Side-chain edits in a minibinder against a Comamonadaceae phosphotransferase

The site on this phosphotransferase enzyme family protein from Comamonadaceae is a helical surface that mixes methionines, branched aliphatic side chains and aromatic rings with arginine and glutamine. The chemical problem is to cover its nonpolar parts while leaving its polar groups with partners or access to water.

Target sequence: MLPRDSAAHAPKLIDWDGWHLGVGVWDLAYMMAVQWDRGVRQRFEMPLLDRYHAALAASGVTGYSREALQEDYRLAVLMHMRTPIARFARTMSAYVWWPQLTRIQHAVEDLRCLDLLA

Starting binder, 67 residues: PPEPTERQPERLRRFARSWARYAEEKGYPPEVVVVGDDVYVVGAGDSPAYRRDFARFVAPFLRVLNR

The two are predicted to dock like this:
């Protein structure tokens, strides 16, 4: 469940009334780290992850900390390198895959995703 | 973001070839297969070990992507 007042921290592009428990961290990383401009992502990423975590807890998920979600999200961002590769492999325009690759690079930097590999 | 140069497609091909070669040696289902100038995505990795190894290949590529 997504409270109506909680949408104040997310872009209007998100349909909070249609938000489903089936949305996973992979989908969040695709939306935020692959598809959003860096500035939009930096503004809403953490509040949206907080909201997602609260929704999981409200739905009965236990033993899954916000820190565990952060680590899963950071790994999902790294794994989304497959997304622009798939676009490139399907010979889609560079106007599609190059911005996705750039956004992922910025997300990896901003989230310090490489520290997961330390 | 800036328009890509010819350097970025070549770096992406090199990354994809390097990962595909490693994945084959490890016995993973190939995530990306390069044939000549063509790049193919043949499936998603499904194990924690696969995901960790893929991320380790991604790290150096992302560090130098625009350098």

All structures and binding outcomes here come from computation, and none has been measured. Each mutant carries one binder edit and is compared with the current lead, which is initially the starting design.

Mutant 1. For P4->A, the predicted effect on binding is unfavorable. P4, in the binder's N-terminal loop, rests against target W98, whereas the alanine mutant cannot be placed with confidence. Proline probably offers both a ring to lay against the indole and a stiffer backbone.

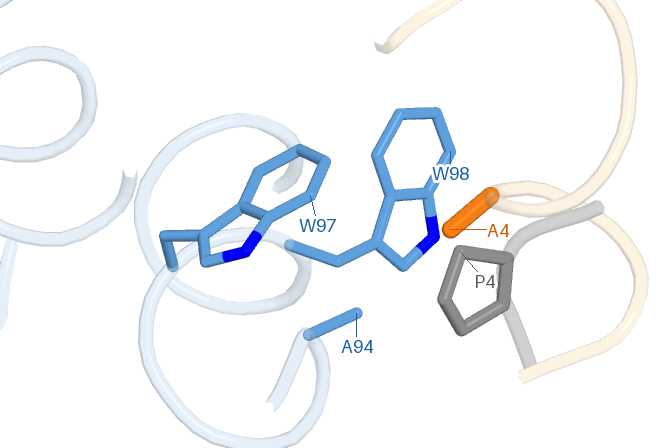
P4->A near target A94, W97 and W98, with the old side chain gray, the new one orange and target residues blue. Dashes in these pictures mark polar contacts in a single prediction; the discussion ignores those that don't recur across predictions.

Mutant 2. Consider P1->N, which tends to leave predicted binding alone. The terminal proline touches target T102, while asparagine finds no lasting partner. Binder P4 gains target A94, and binder R56 loses target L117. The contact at the chain's tip appears dispensable, and the lead is unchanged.

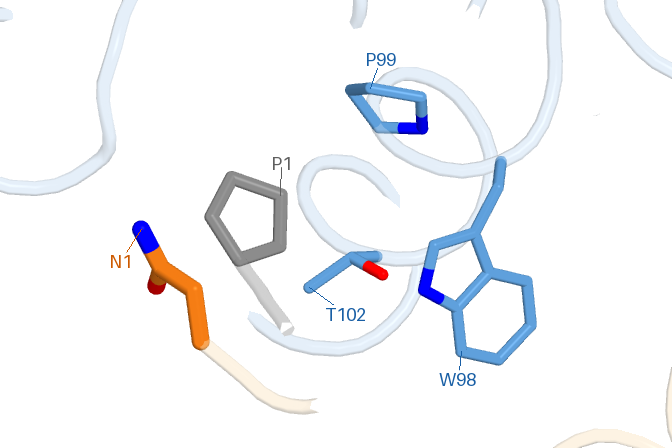
P1->N near target W98, P99 and T102.

Mutant 3. When V39->L is modeled, the complex is essentially unaffected. Valine, on the binder's second strand, only grazes target I85, F88 and A89, and leucine only grazes A89. The extra carbon finds no substantial packing, and valine stays.

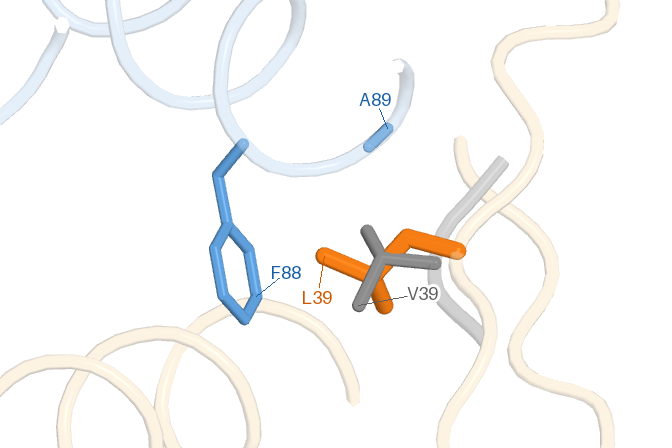
V39->L near target F88 and A89, with the old binder laid onto the new pose.

Mutant 4. The computed effect of E31->A on binding is about null. This binder loop glutamate forms a salt bridge with target R82, and alanine makes no consistent contact. The ion pair may barely repay the cost of taking water from its charges. The lead stands.

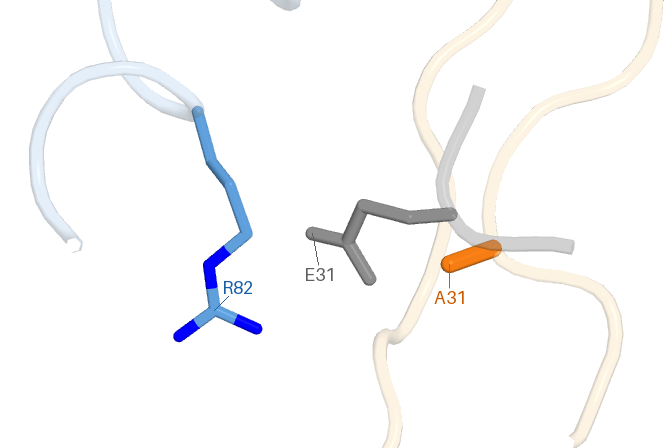
E31->A near target R82.

Mutant 5. A55->E is expected to worsen binding greatly. Alanine, in the binder's second helix, lies against target L117; with glutamate, no reliable pose emerges. A carboxylate probably fares badly against a hydrocarbon surface that cannot replace its bonds to water.

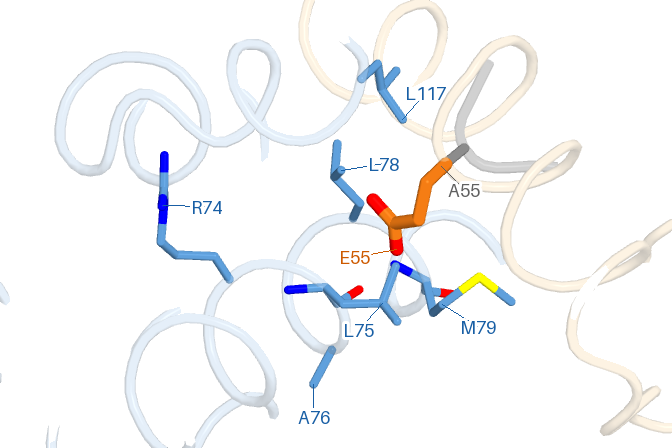
A55->E laid onto the earlier design's pose, near target L75, L78, M79 and L117.

Mutant 6. Modeling F54->L destabilizes the complex. The phenyl ring, also in the second helix, spans target M79, M81 and R82, and the leucine mutant has no well-defined placement. Leucine is still hydrophobic, so the loss suggests a need for the broad, flat face that suits methionine and arginine neighbors.

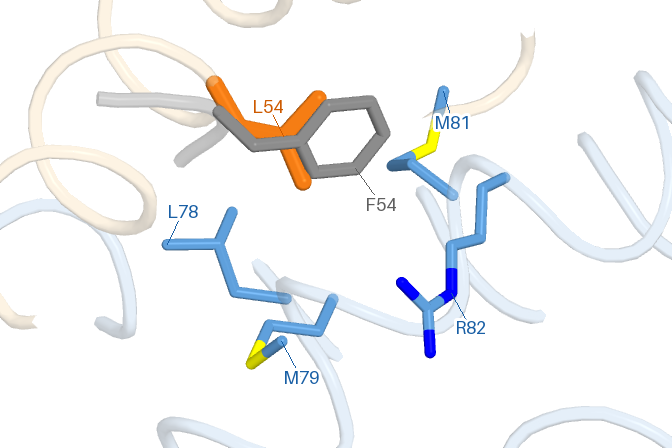
F54->L near target L78, M79, M81 and R82.

Mutant 7. For V58->E, the predicted effect on binding is adverse. One helical turn beyond F54, binder V58 sits against target M81. Glutamate leaves the pose uncertain, plausibly because it replaces compact nonpolar packing with an unpaired charge.

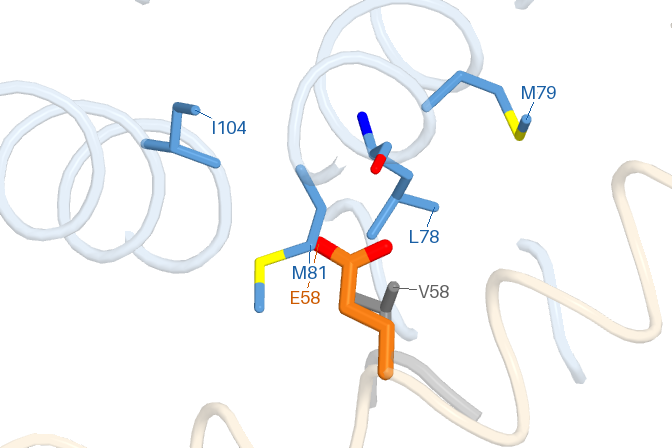
V58->E near target L78, M79, M81 and I104.

Mutant 8. Consider E3->D, which tends to weaken computed binding. This N-terminal loop glutamate only brushes target W98, yet the shorter aspartate yields no dependable pose. The charge is unchanged, and so light a contact does not explain the result.

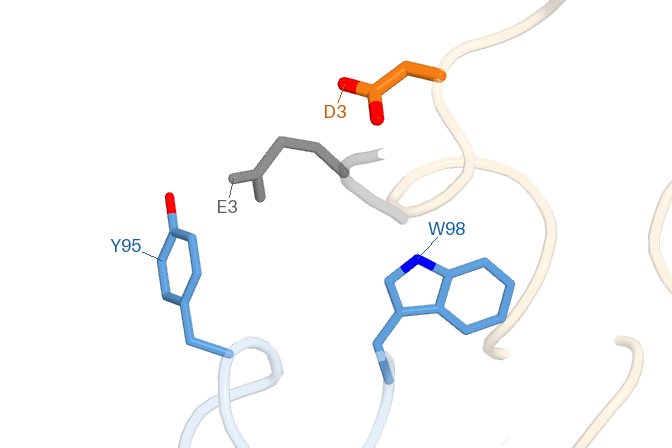
E3->D laid onto the earlier design's pose, near target Y95 and W98.

Mutant 9. When A55->L is modeled, the complex is about as stable as before. Leucine keeps alanine's contact with target L117 and also reaches L78 and M79, while binder P4 gains target A94. However, binder R56, A59 and L62 lose packing against target L117, L114 and Q105, respectively, which may cancel the gains. Position 55 seems to tolerate nonpolar bulk far better than negative charge. Alanine stays.

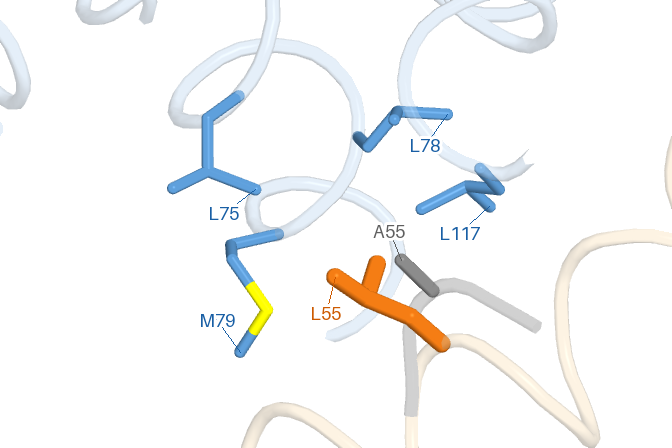
A55->L near target L75, L78, M79 and L117.

Mutant 10. The computed effect of E31->W on binding is favorable. The salt bridge gives way to an indole lying against target R82 and I85, and the backbone of binder G45 gains a hydrogen bond to R82. Since alanine here changes little, the benefit probably comes from what tryptophan adds rather than from removing the charge. This mutant becomes the current lead.

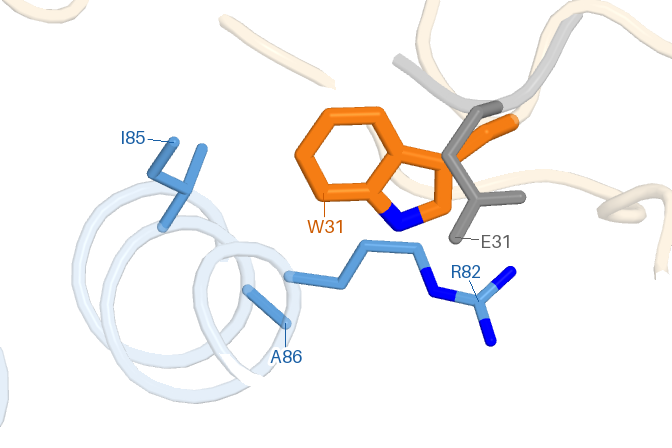
E31->W near target R82, I85 and A86.

Mutant 11. V39->F is expected to worsen binding. In the current lead, binder V39 rests on target A89, and phenylalanine extends that contact to I85 and F88. Wider contact thus brings no benefit. Given that leucine is tolerated in the starting design, the rigid ring may fit awkwardly, although the contacts do not establish this.

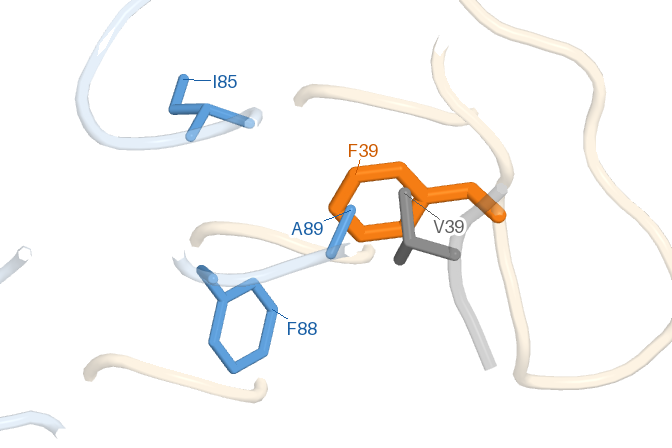
V39->F near target I85, F88 and A89.

Mutant 12. Modeling R51->V makes the complex less stable. Both side chains, early in the binder's second helix, meet target L75 and M79, and binder E3 gains packing and a hydrogen bond with target Y95. These contacts do not account for the decline; valine's poorer helix propensity is one possibility.

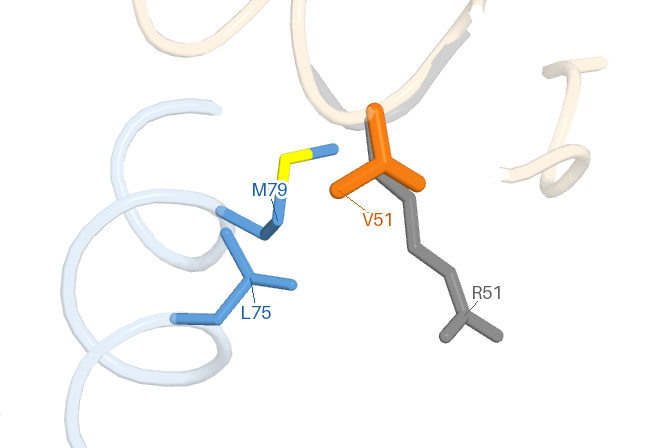
R51->V near target L75 and M79.

Mutant 13. For L65->Q, the predicted effect on binding is unfavorable. Leucine, at the end of the binder's second helix, nestles among target W98, L101 and Q105, whereas glutamine only skims W98. The hydrogen bonds from binder G45 to target R82 and from binder N66 to target Q105 also disappear. New contacts of binder P4 with target A94 and binder R63 with target L114 do not compensate. The amide seems a poor substitute for hydrocarbon here.

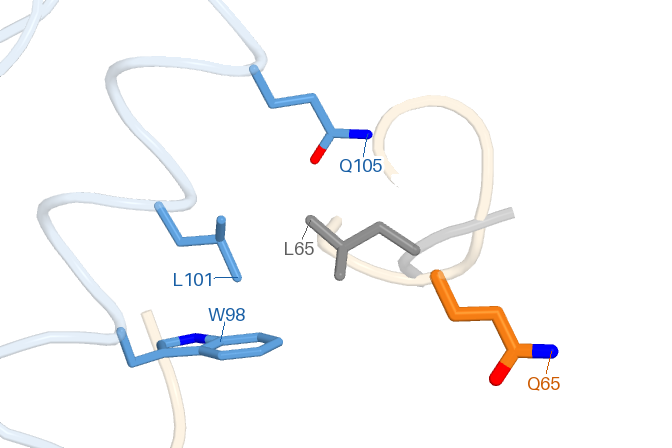
L65->Q near target W98, L101 and Q105.

Mutant 14. Consider Y50->D, which sharply worsens predicted binding. This second-helix tyrosine lies against target M79 in the starting design but only lightly touches R82 in the current lead. Aspartate gives no trustworthy pose, despite the nearby positive charge. So slight a contact hardly explains the size of the loss; the ring may also support the binder's own fold.

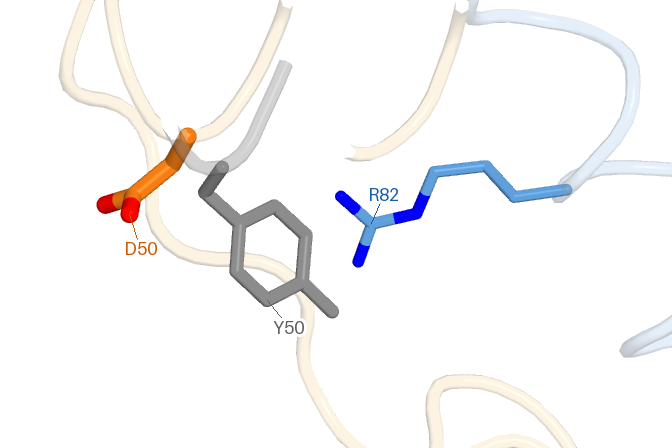
Y50->D near target R82.

Mutant 15. When F54->L is modeled again, now alongside binder W31, the complex is greatly destabilized. Phenylalanine still covers target M79, M81 and R82, and leucine again leaves the placement unresolved. A loss in both backgrounds supports a preference for the aromatic ring.

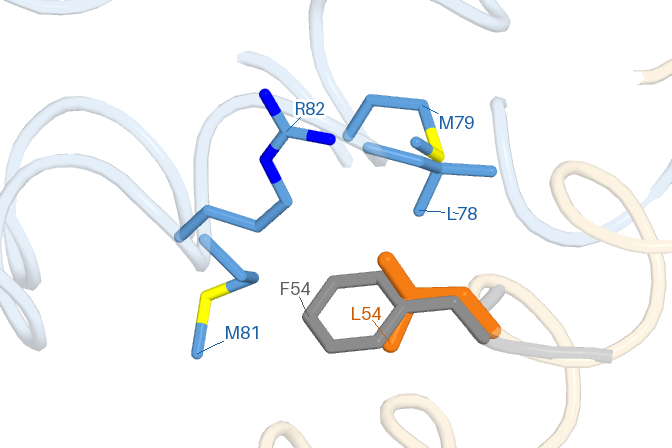
F54->L near target L78, M79, M81 and R82.

Mutant 16. The computed effect of P9->L on binding is beneficial. Proline and leucine, in the binder's first helix, both meet target F88 and W97. Binder P4, V41 and R63 gain target W97, R90 and L114, respectively. Binder R13 and A55 lose target F88 and L78, and the backbone hydrogen bond from binder P2 to target W98 goes. Leucine may fit the aromatic pair better or let the helix settle differently; the contacts cannot separate these explanations. This mutant becomes the current lead.

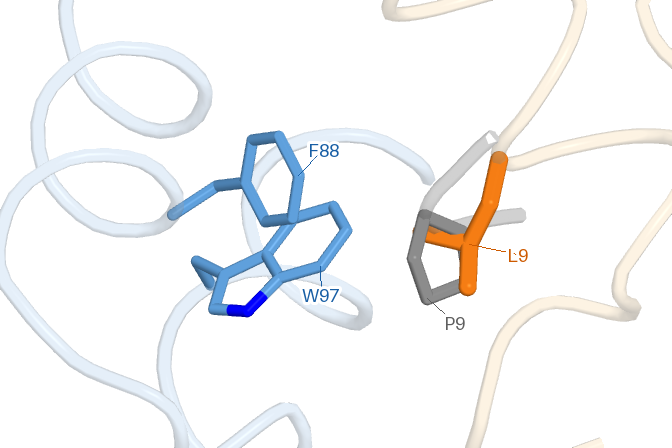
P9->L near target F88 and W97.

Mutant 17. V42->L is expected to worsen binding. Neither side chain at this binder loop position holds a contact with the target, but binder V41 loses target R90 and binder R63 loses target L114. The effect is presumably indirect, perhaps through a shift in the binder's own packing.

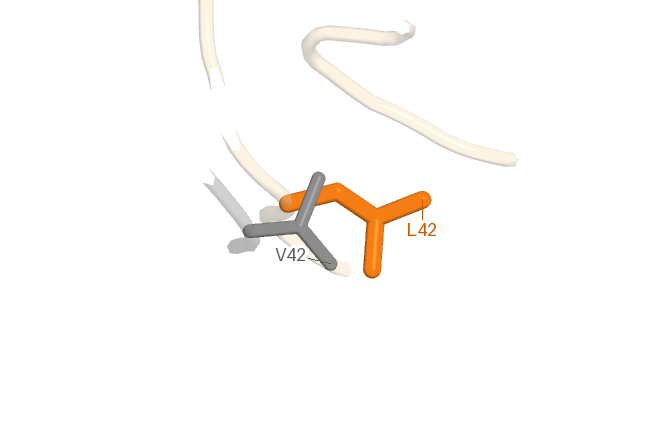
V42->L, with no target residue close enough to be drawn.

The best design overall is mutant 16, which carries E31->W and P9->L. Its modeled interface is confident, and its predicted binding is far better than that of the starting design.

Final binder: PPEPTERQLERLRRFARSWARYAEEKGYPPWVVVVGDDVYVVGAGDSPAYRRDFARFVAPFLRVLNR

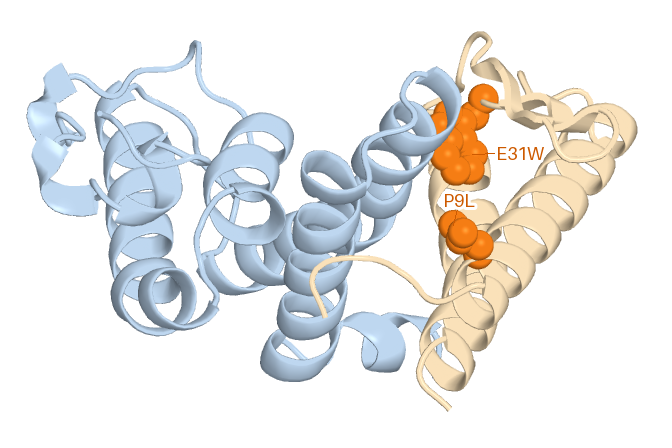
The final complex, with the target pale blue, the binder pale orange and the side chains that differ from the start as orange spheres.

For this target, the predictions favor a largely nonpolar binding face. On the binder's second helix, they favor aromatic F54 over target M79, M81 and R82, nonpolar V58 against M81 and leucine at 65 beside W98, with Y50 and R51 retained near M79. At binder position 31, tryptophan across target R82 and I85 is preferred to a salt bridge. Target F88, W97 and W98 are best served, among the residues tried, by binder L9 and P4. Binder L12, F15 and L62 add packing, and G45 and N66 supply hydrogen bonds to target R82 and Q105, though these positions are untested.

The predictions disfavor acidic side chains at binder positions 50, 55 and 58, glutamine at 65, leucine at 54 and valine at 51. They also caution against phenylalanine at 39 and against even the conservative edits E3->D and V42->L. Added hydrophobic bulk is expected to help only at particular positions, and a side chain that touches more of the target need not improve predicted binding.